Designing a nanobody against a bacterial nucleotidyltransferase domain protein

The target is a nucleotidyltransferase domain-containing protein from bacteria, possibly just one domain of it.

Target sequence: MRPYIEAYRRRIRGARVSRRQRAELARELALGCAQKLADEFGATRVYLCGSLAEGRFRLTSDIDLAVEGLAPEKFFKASAAIARFARDFDVDLIPFETYKYQAEILEKGQILYECNREQSVAPAQCCPKKRAGEVE

Starting nanobody: QVQLVESGGGLVQPGGSLRLSCAASGFTSGLGFNYWVRQAPGKGPEWLSHMFSYFGYEKYTDSVKGRFTISRDNAKNTLYLQMNSLKPDDTAVYYCVARRLTYGLESYWGQGTQVTVSS

A model of the two together, with the target as the first chain:
Amino acid sequence: MRPYIEAYRRRIRGARVSRRQRAELARELALGCAQKLADEFGATRVYLCGSLAEGRFRLTSDIDLAVEGLAPEKFFKASAAIARFARDFDVDLIPFETYKYQAEILEKGQILYECNREQSVAPAQCCPKKRAGEVE
Amino acid sequence: QVQLVESGGGLVQPGGSLRLSCAASGFTSGLGFNYWVRQAPGKGPEWLSHMFSYFGYEKYTDSVKGRFTISRDNAKNTLYLQMNSLKPDDTAVYYCVARRLTYGLESYWGQGTQVTVSS
Repeated sequence: MRPYIEAYRRRIRGARVSRRQRAELARELALGCAQKLADEFGATRVYLCGSLAEGRFRLTSDIDLAVEGLAPEKFFKASAAIARFARDFDVDLIPFETYKYQAEILEKGQILYECNREQSVAPAQCCPKKRAGEVE
Repeated sequence: QVQLVESGGGLVQPGGSLRLSCAASGFTSGLGFNYWVRQAPGKGPEWLSHMFSYFGYEKYTDSVKGRFTISRDNAKNTLYLQMNSLKPDDTAVYYCVARRLTYGLESYWGQGTQVTVSS
């Protein structure tokens, strides 16, 4: 039974959301999810992959996130927390360390979050990928 | 061209309040992920707070939790930091930072505003 898929599609059409606006929101949500995974679950690196990373996002597309540093026993809880945060977007979490197709993520994905202690802009437990204005 | 301009800093007595503003221009979308960071003399940068207003997400470092409040006025494309119960240890240059994802992760920093808490 796929009643939730039809309800989801009707909601998108009813809100009159353009594909571009939907993709922009999806990108902002992906950043929020990455930060939430780092803040609450100790993720050390998060990649955006799939159609959103490749510039072919559709109104019904999932947001695909590959996660490093997420303990296996936390995966279900993390997935549930992200699903609640995501509201109307479907987010698919991939445990990067055990994923068969890691090379595709490294080639086609985008890094959304990366811990680097020496370049701290993010919360104390981890560092951002990029820092501007090095003041030491 | 993206620009972030902080304002509202100044000299204030312990226990006082200040509201910092960060005006953003040159963005095509006001939905970015937004941060406040400070740097005190002789110390490294300290992340204070961030928010993602569309999804109702905000977070604070322990040292400012309960005293500082991050907020955003989307119509003015302006980020705020309300600072209450200020202490001498809050003396620093305060920066706003914006992040957005296009075809790569982009980070933008303002030039900073000085806050001095002294009797």

The site centers on a target helix running from E24 to E40, which mixes leucines with charged residues. It also takes in target F85 to F89, the strand from Q110 to Y113, and A124 and Q125. Numbering is sequential along each chain, not by an antibody scheme, and mutations always name binder residues.

Every structure and every effect on binding here is a model's prediction, not a measurement. Each round mutates the template, the best design so far, and is compared with it.

Round 1. Q: Binder L101, in CDR3, rests against target R27, L31 and L112. What does L101A do? A: It is predicted to improve binding and enters the template. A101 touches target R27 and E28, and its backbone hydrogen-bonds to target E28 and Q110. The pose shifts, probably because a smaller side chain lets the backbone approach.

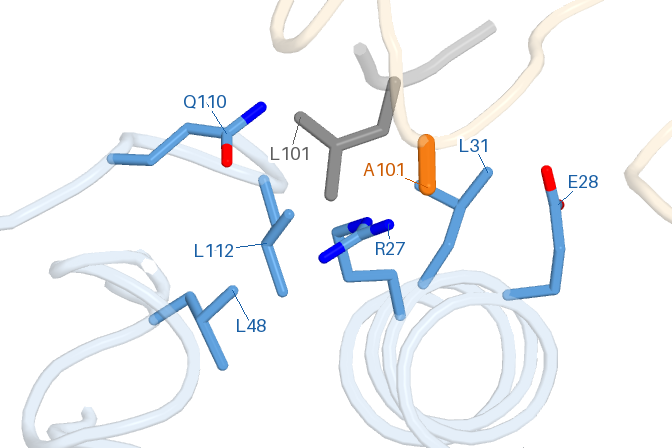
L101A near target R27, E28, L31, Q110 and L112, with the old side chain gray, the new one orange and target residues blue. Here and below, any dashes link polar atoms that lie close in one sampled model; the text follows the consensus of the predictions, so the two can differ.

Round 2. Q: Binder Y108, in CDR3, lies against target R131 and hydrogen-bonds to it. What follows from Y108G? A: It is predicted to destabilize the complex greatly, and no reliable pose emerges. Either the lost contact or glycine's flexibility could be responsible.

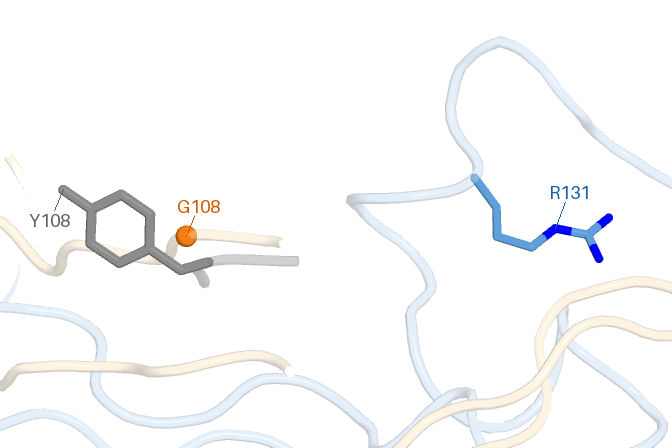
Y108G beside target R131.

Round 3. Q: Binder G104, in CDR3, grazes target Q110, I111 and L112. How does G104M fare? A: It underperforms in silico. Methionine finds no lasting partner, the pose moves, and binder H50 loses its hydrogen bond to target D39. The loop may need glycine's small size or backbone freedom.

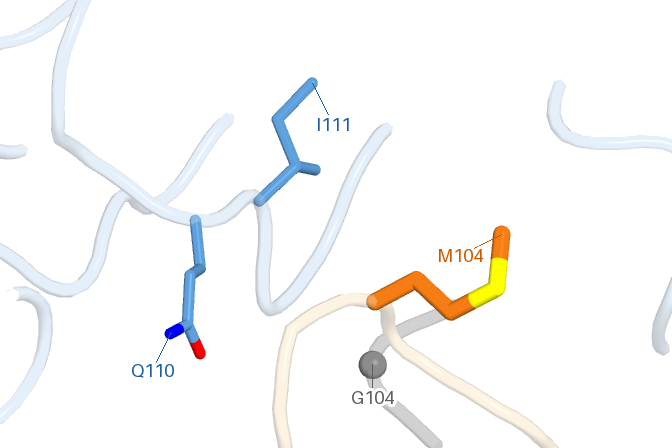
G104M near target Q110 and I111.

Round 4. Q: Binder Y108 still contacts target R131. What about Y108R? A: This is computed to be favorable and becomes the template. R108 holds no steady contact, but binder R100 gains a salt bridge to target E24 and contact with E28. The target R131 contact thus looks dispensable, suggesting that glycine in round 2 loosens the loop.

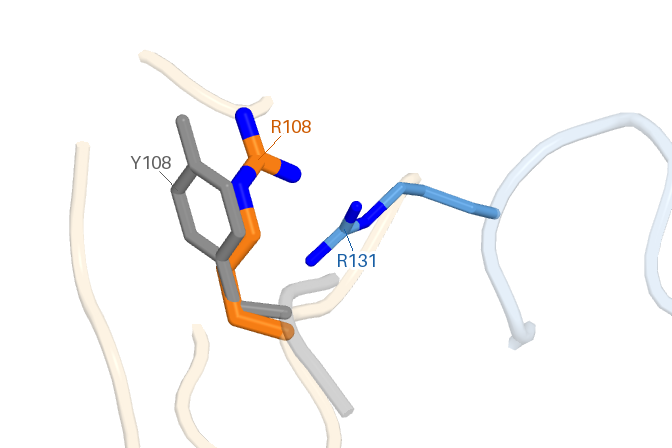
Y108R beside target R131.

Round 5. Q: In CDR1, binder G32 brushes target E28, and binder Y35 hydrogen-bonds to target Q35 and touches P128. In CDR2, binder Y57 lies on target K36 and F85 and hydrogen-bonds to D39. What do G32L, Y35F and Y57Q do together? A: They are predicted to impair binding severely, leaving the placement uncertain. Added bulk, a lost hydroxyl or a lost ring could each contribute.

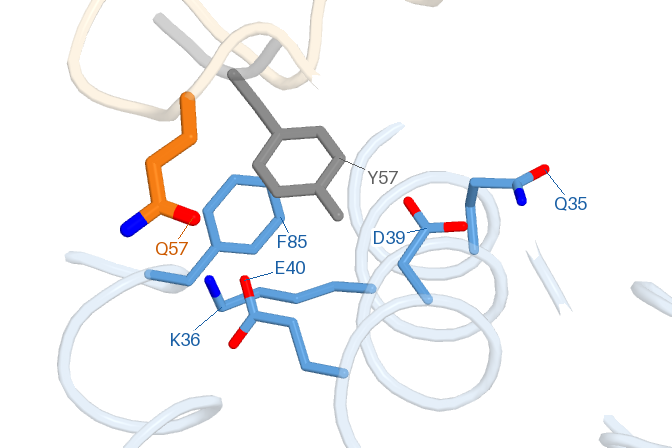
Y57Q laid onto the template's pose, with target Q35, K36, D39, E40 and F85.

Round 6. Q: Binder L31 (CDR1) touches target E28, binder F55 (CDR2) covers target L25, L29 and F85, and binder V97 (CDR3) meets target P128. How do L31F, F55S and V97T fare? A: The trio is computed to be strongly unfavorable, with no dependable pose. Lost hydrophobic contact is plausible, but no single mutation can be blamed.

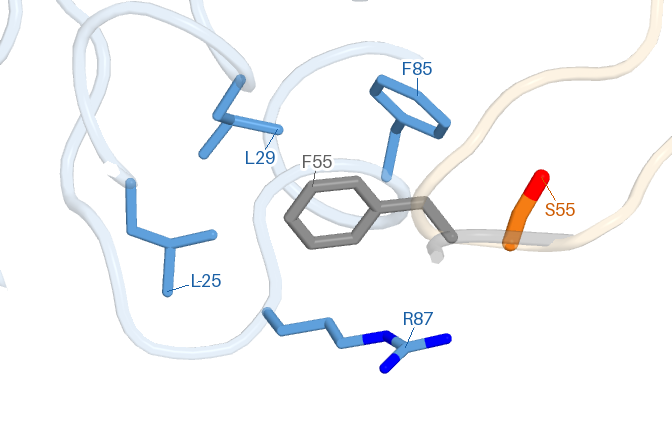
F55S laid onto the template's pose, with target L25, L29, F85 and R87.

Round 7. Q: Binder F33 (CDR1) sits on target L31, G32 and Q35, binder Y54 (CDR2) on target L25, and binder Y57 on target K36, D39 and F85. What comes of F33M, Y54L and Y57R? A: The variant underperforms badly in silico and cannot be placed with confidence. Removing three rings at once may strip away too much packing surface.

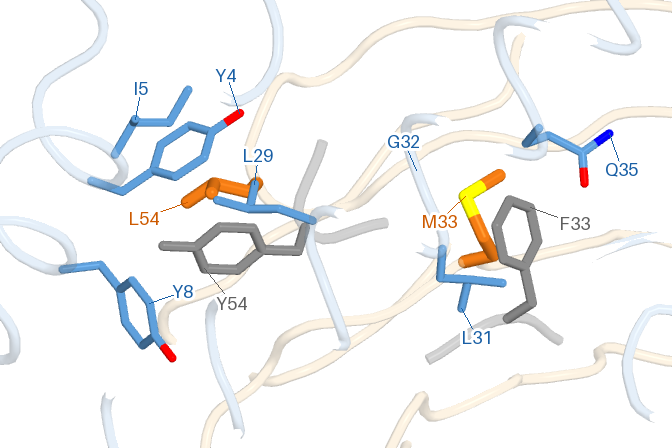
F33M and Y54L, with target residues including L29, L31, G32 and Q35.

Round 8. Q: Binder A101 touches target R27, and its backbone bonds to target E28 and Q110. What does A101G do? A: It is predicted to destabilize the complex sharply. G101 keeps only the bond to target E28, the pose shifts, and binder R100 loses salt bridges to target E24 and E28. Alanine seems small enough to fit yet better than glycine at holding the loop's shape.

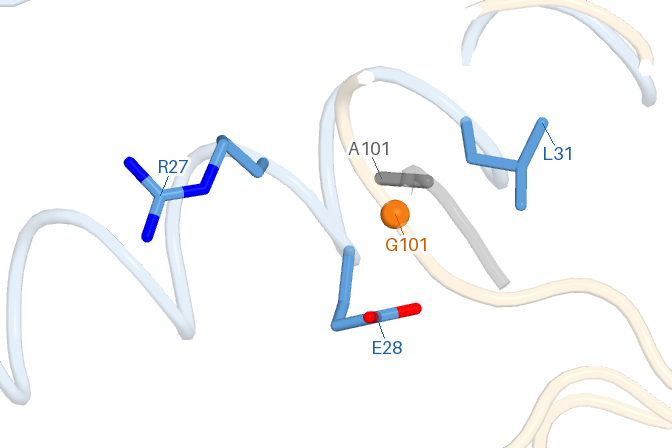
A101G near target R27, E28 and L31.

Round 9. Q: Binder F52, in CDR2, lies over target E28 and G32. What is the effect of F52E? A: It is computed to be highly unfavorable, and no trustworthy pose results. Glutamate likely puts negative charge beside target E28 while removing a ring suited to the flat surface that a helical glycine leaves.

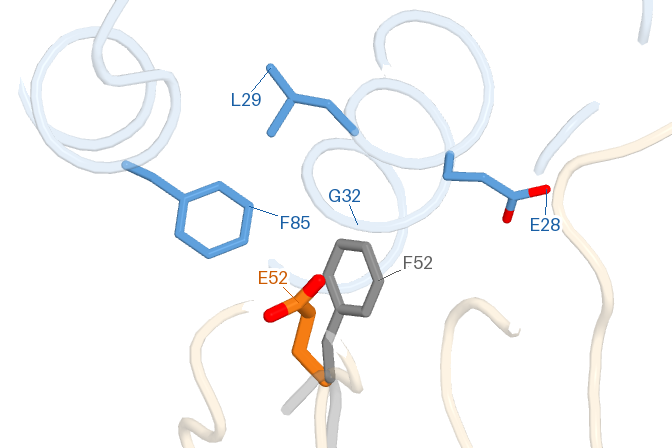
F52E laid onto the template's pose, with target E28, L29, G32 and F85.

Round 10. Q: Binder R99, in CDR3, leans on target L31 and hydrogen-bonds to the backbone of target L112. How does R99N fare? A: It is predicted to impair binding greatly, with the pose unresolved. Asparagine can donate hydrogen bonds too, but it may lack the necessary reach or charge.

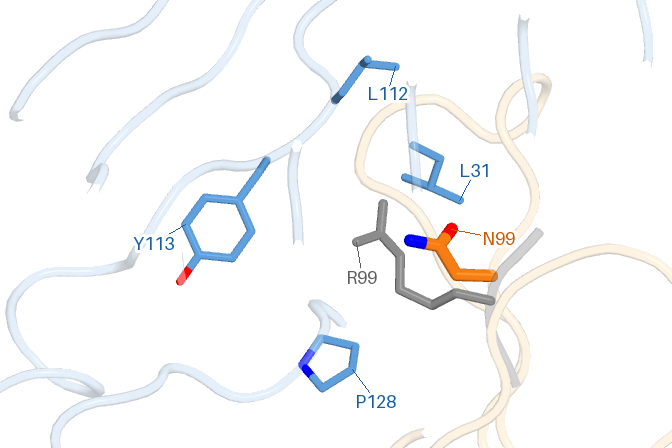
R99N near target L31, L112, Y113 and P128.

Round 11. Q: Binder F52 covers target E28 and G32, binder F55 covers target L25, L29 and F85, and binder E106 (CDR3) skims target K129, R131 and A132. What about F52L, F55Y and E106G? A: Together they underperform by a wide margin in silico. In a shifted pose, L52 makes only glancing contact, Y55 loses target L25, and G106 has no steady partner. Thinner CDR2 packing or a looser CDR3 could explain it.

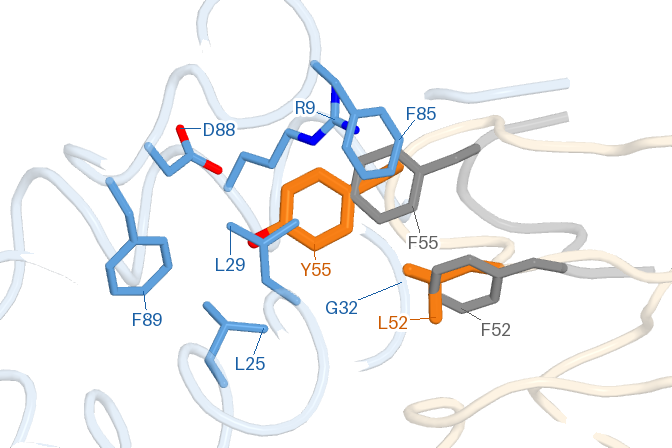
F55Y and F52L, with target residues including L25, L29, G32 and F85.

Round 12. Q: Binder F33 contacts target L31, G32 and Q35, binder V97 meets target P128, and binder E106 skims target K129, R131 and A132. What do F33V, V97L and E106D do? A: The set is computed to be unfavorable. V33 reaches only target L31, L97 keeps target P128, and D106 holds no contact. The pose moves and binder R100 loses its salt bridge to target E24. Valine may be too short, though its effect is not isolated.

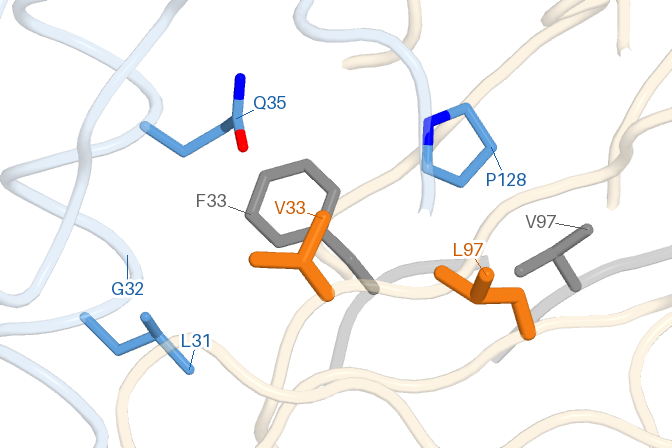
F33V and V97L near target L31, G32, Q35 and P128.

Round 13. Q: Binder R99 spans target L31 and the L112 backbone. What follows from R99G? A: It is predicted to destabilize the complex severely, and no convincing pose forms. As with asparagine, the loss of arginine's length or charge is the likely cause.

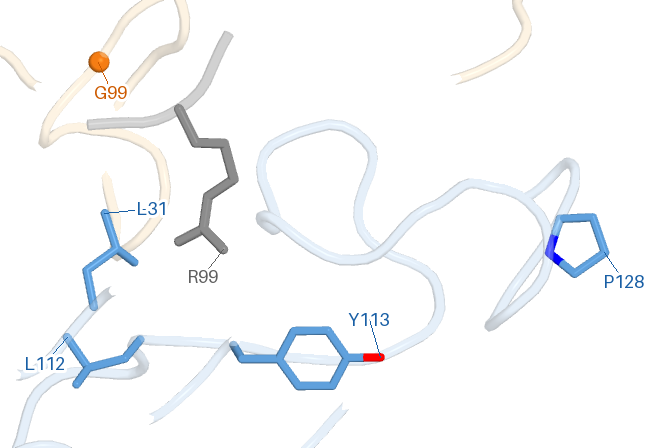
R99G near target L31, L112, Y113 and P128.

Round 14. Q: Binder Y57 rests on target K36 and F85 and hydrogen-bonds to D39. How does Y57E fare? A: It is computed to be very unfavorable, with no reliable placement. Glutamate might pair with target K36, but it gives up the ring and probably repels target D39 and E40.

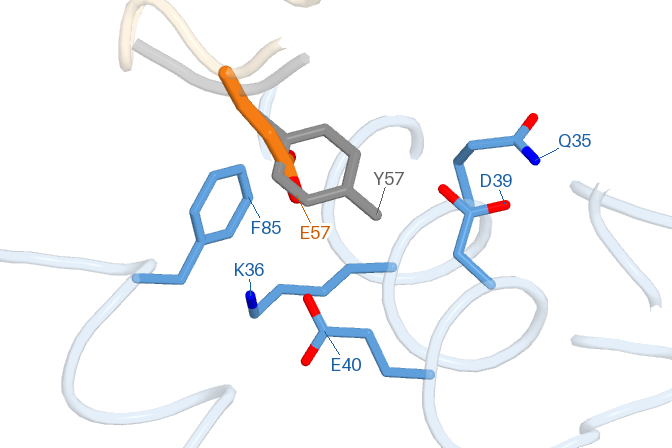
Y57E laid onto the template's pose, with target Q35, K36, D39, E40 and F85.

Round 15. Q: Binder L105, in CDR3, nestles against target I111, Y113 and E114. What does L105S do? A: It is predicted to impair binding. Serine only grazes target I111, suggesting that this largely hydrophobic strand prefers a bigger, nonpolar partner.

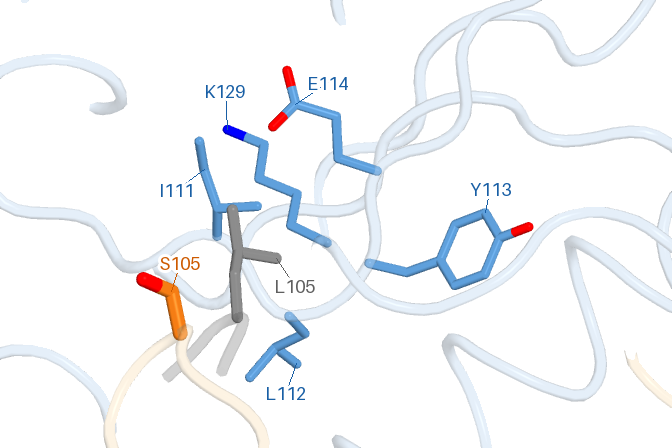
L105S near target I111, L112, Y113, E114 and K129.

Round 16. Q: Binder F33 touches target L31, G32 and Q35, binder F55 touches target L25, L29 and F85, and binder R108 has no steady partner. What comes of F33L, F55N and R108Y? A: The combination outperforms the template in silico and replaces it. L33 keeps target L31 and Q35, N55 touches target F85 and hydrogen-bonds to its backbone, and Y108 has no lasting contact. As the pose shifts, binder F52 and Y54 reach target L29, while binder R99 lets go of target L31 and L112. Neighboring rings may take over F55's packing role, but no mutation can be credited alone.

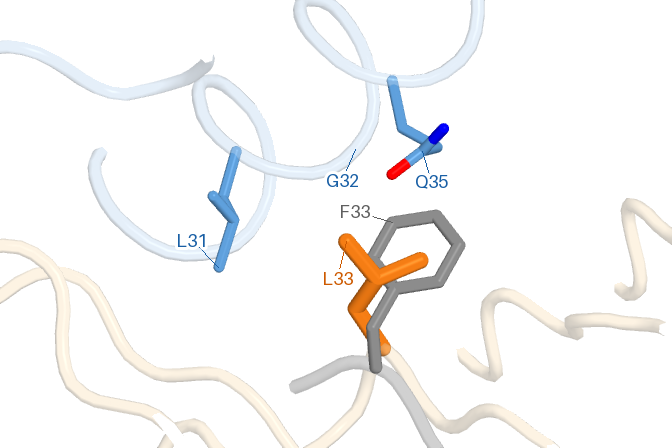
F33L near target L31, G32 and Q35.

The round 16 design is the best overall. It carries F33L, F55N and L101A, with position 108 back at tyrosine. Its interface is modelled with confidence, and it is predicted to bind far better than the start.

Final nanobody: QVQLVESGGGLVQPGGSLRLSCAASGFTSGLGLNYWVRQAPGKGPEWLSHMFSYNGYEKYTDSVKGRFTISRDNAKNTLYLQMNSLKPDDTAVYYCVARRATYGLESYWGQGTQVTVSS

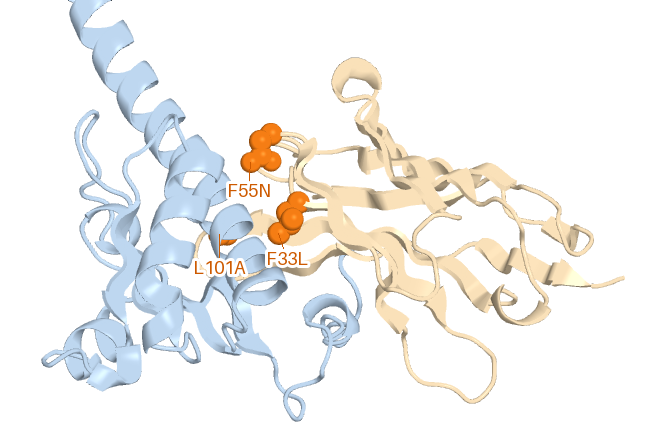
The whole final complex, with the target pale blue, the binder pale orange and side chains that differ from the start as orange spheres.

The predictions favor a binder that covers the target helix with rings and offers hydrogen-bond donors to its polar residues. Binder F52 lies over target G32, binder Y54 joins target L25, L29 and D88, and binder Y57 spans target K36 and F85 while bonding to D39 and E40. Binder Y35 and H50 add hydrogen bonds to target Q35 and D39, respectively. Binder positions 33 and 55 need not be aromatic, since leucine and asparagine serve there, at least in combination.

In CDR3, the predictions favor alanine over leucine or glycine at 101, glycine over methionine at 104, and a hydrophobic leucine at 105 against the target strand. Arginine is preferred at 99, although its earlier contacts are absent from the final pose. The changes to avoid are acidic side chains at binder 52 or 57, which face acidic target residues, and glycine at 99, 101 or 108.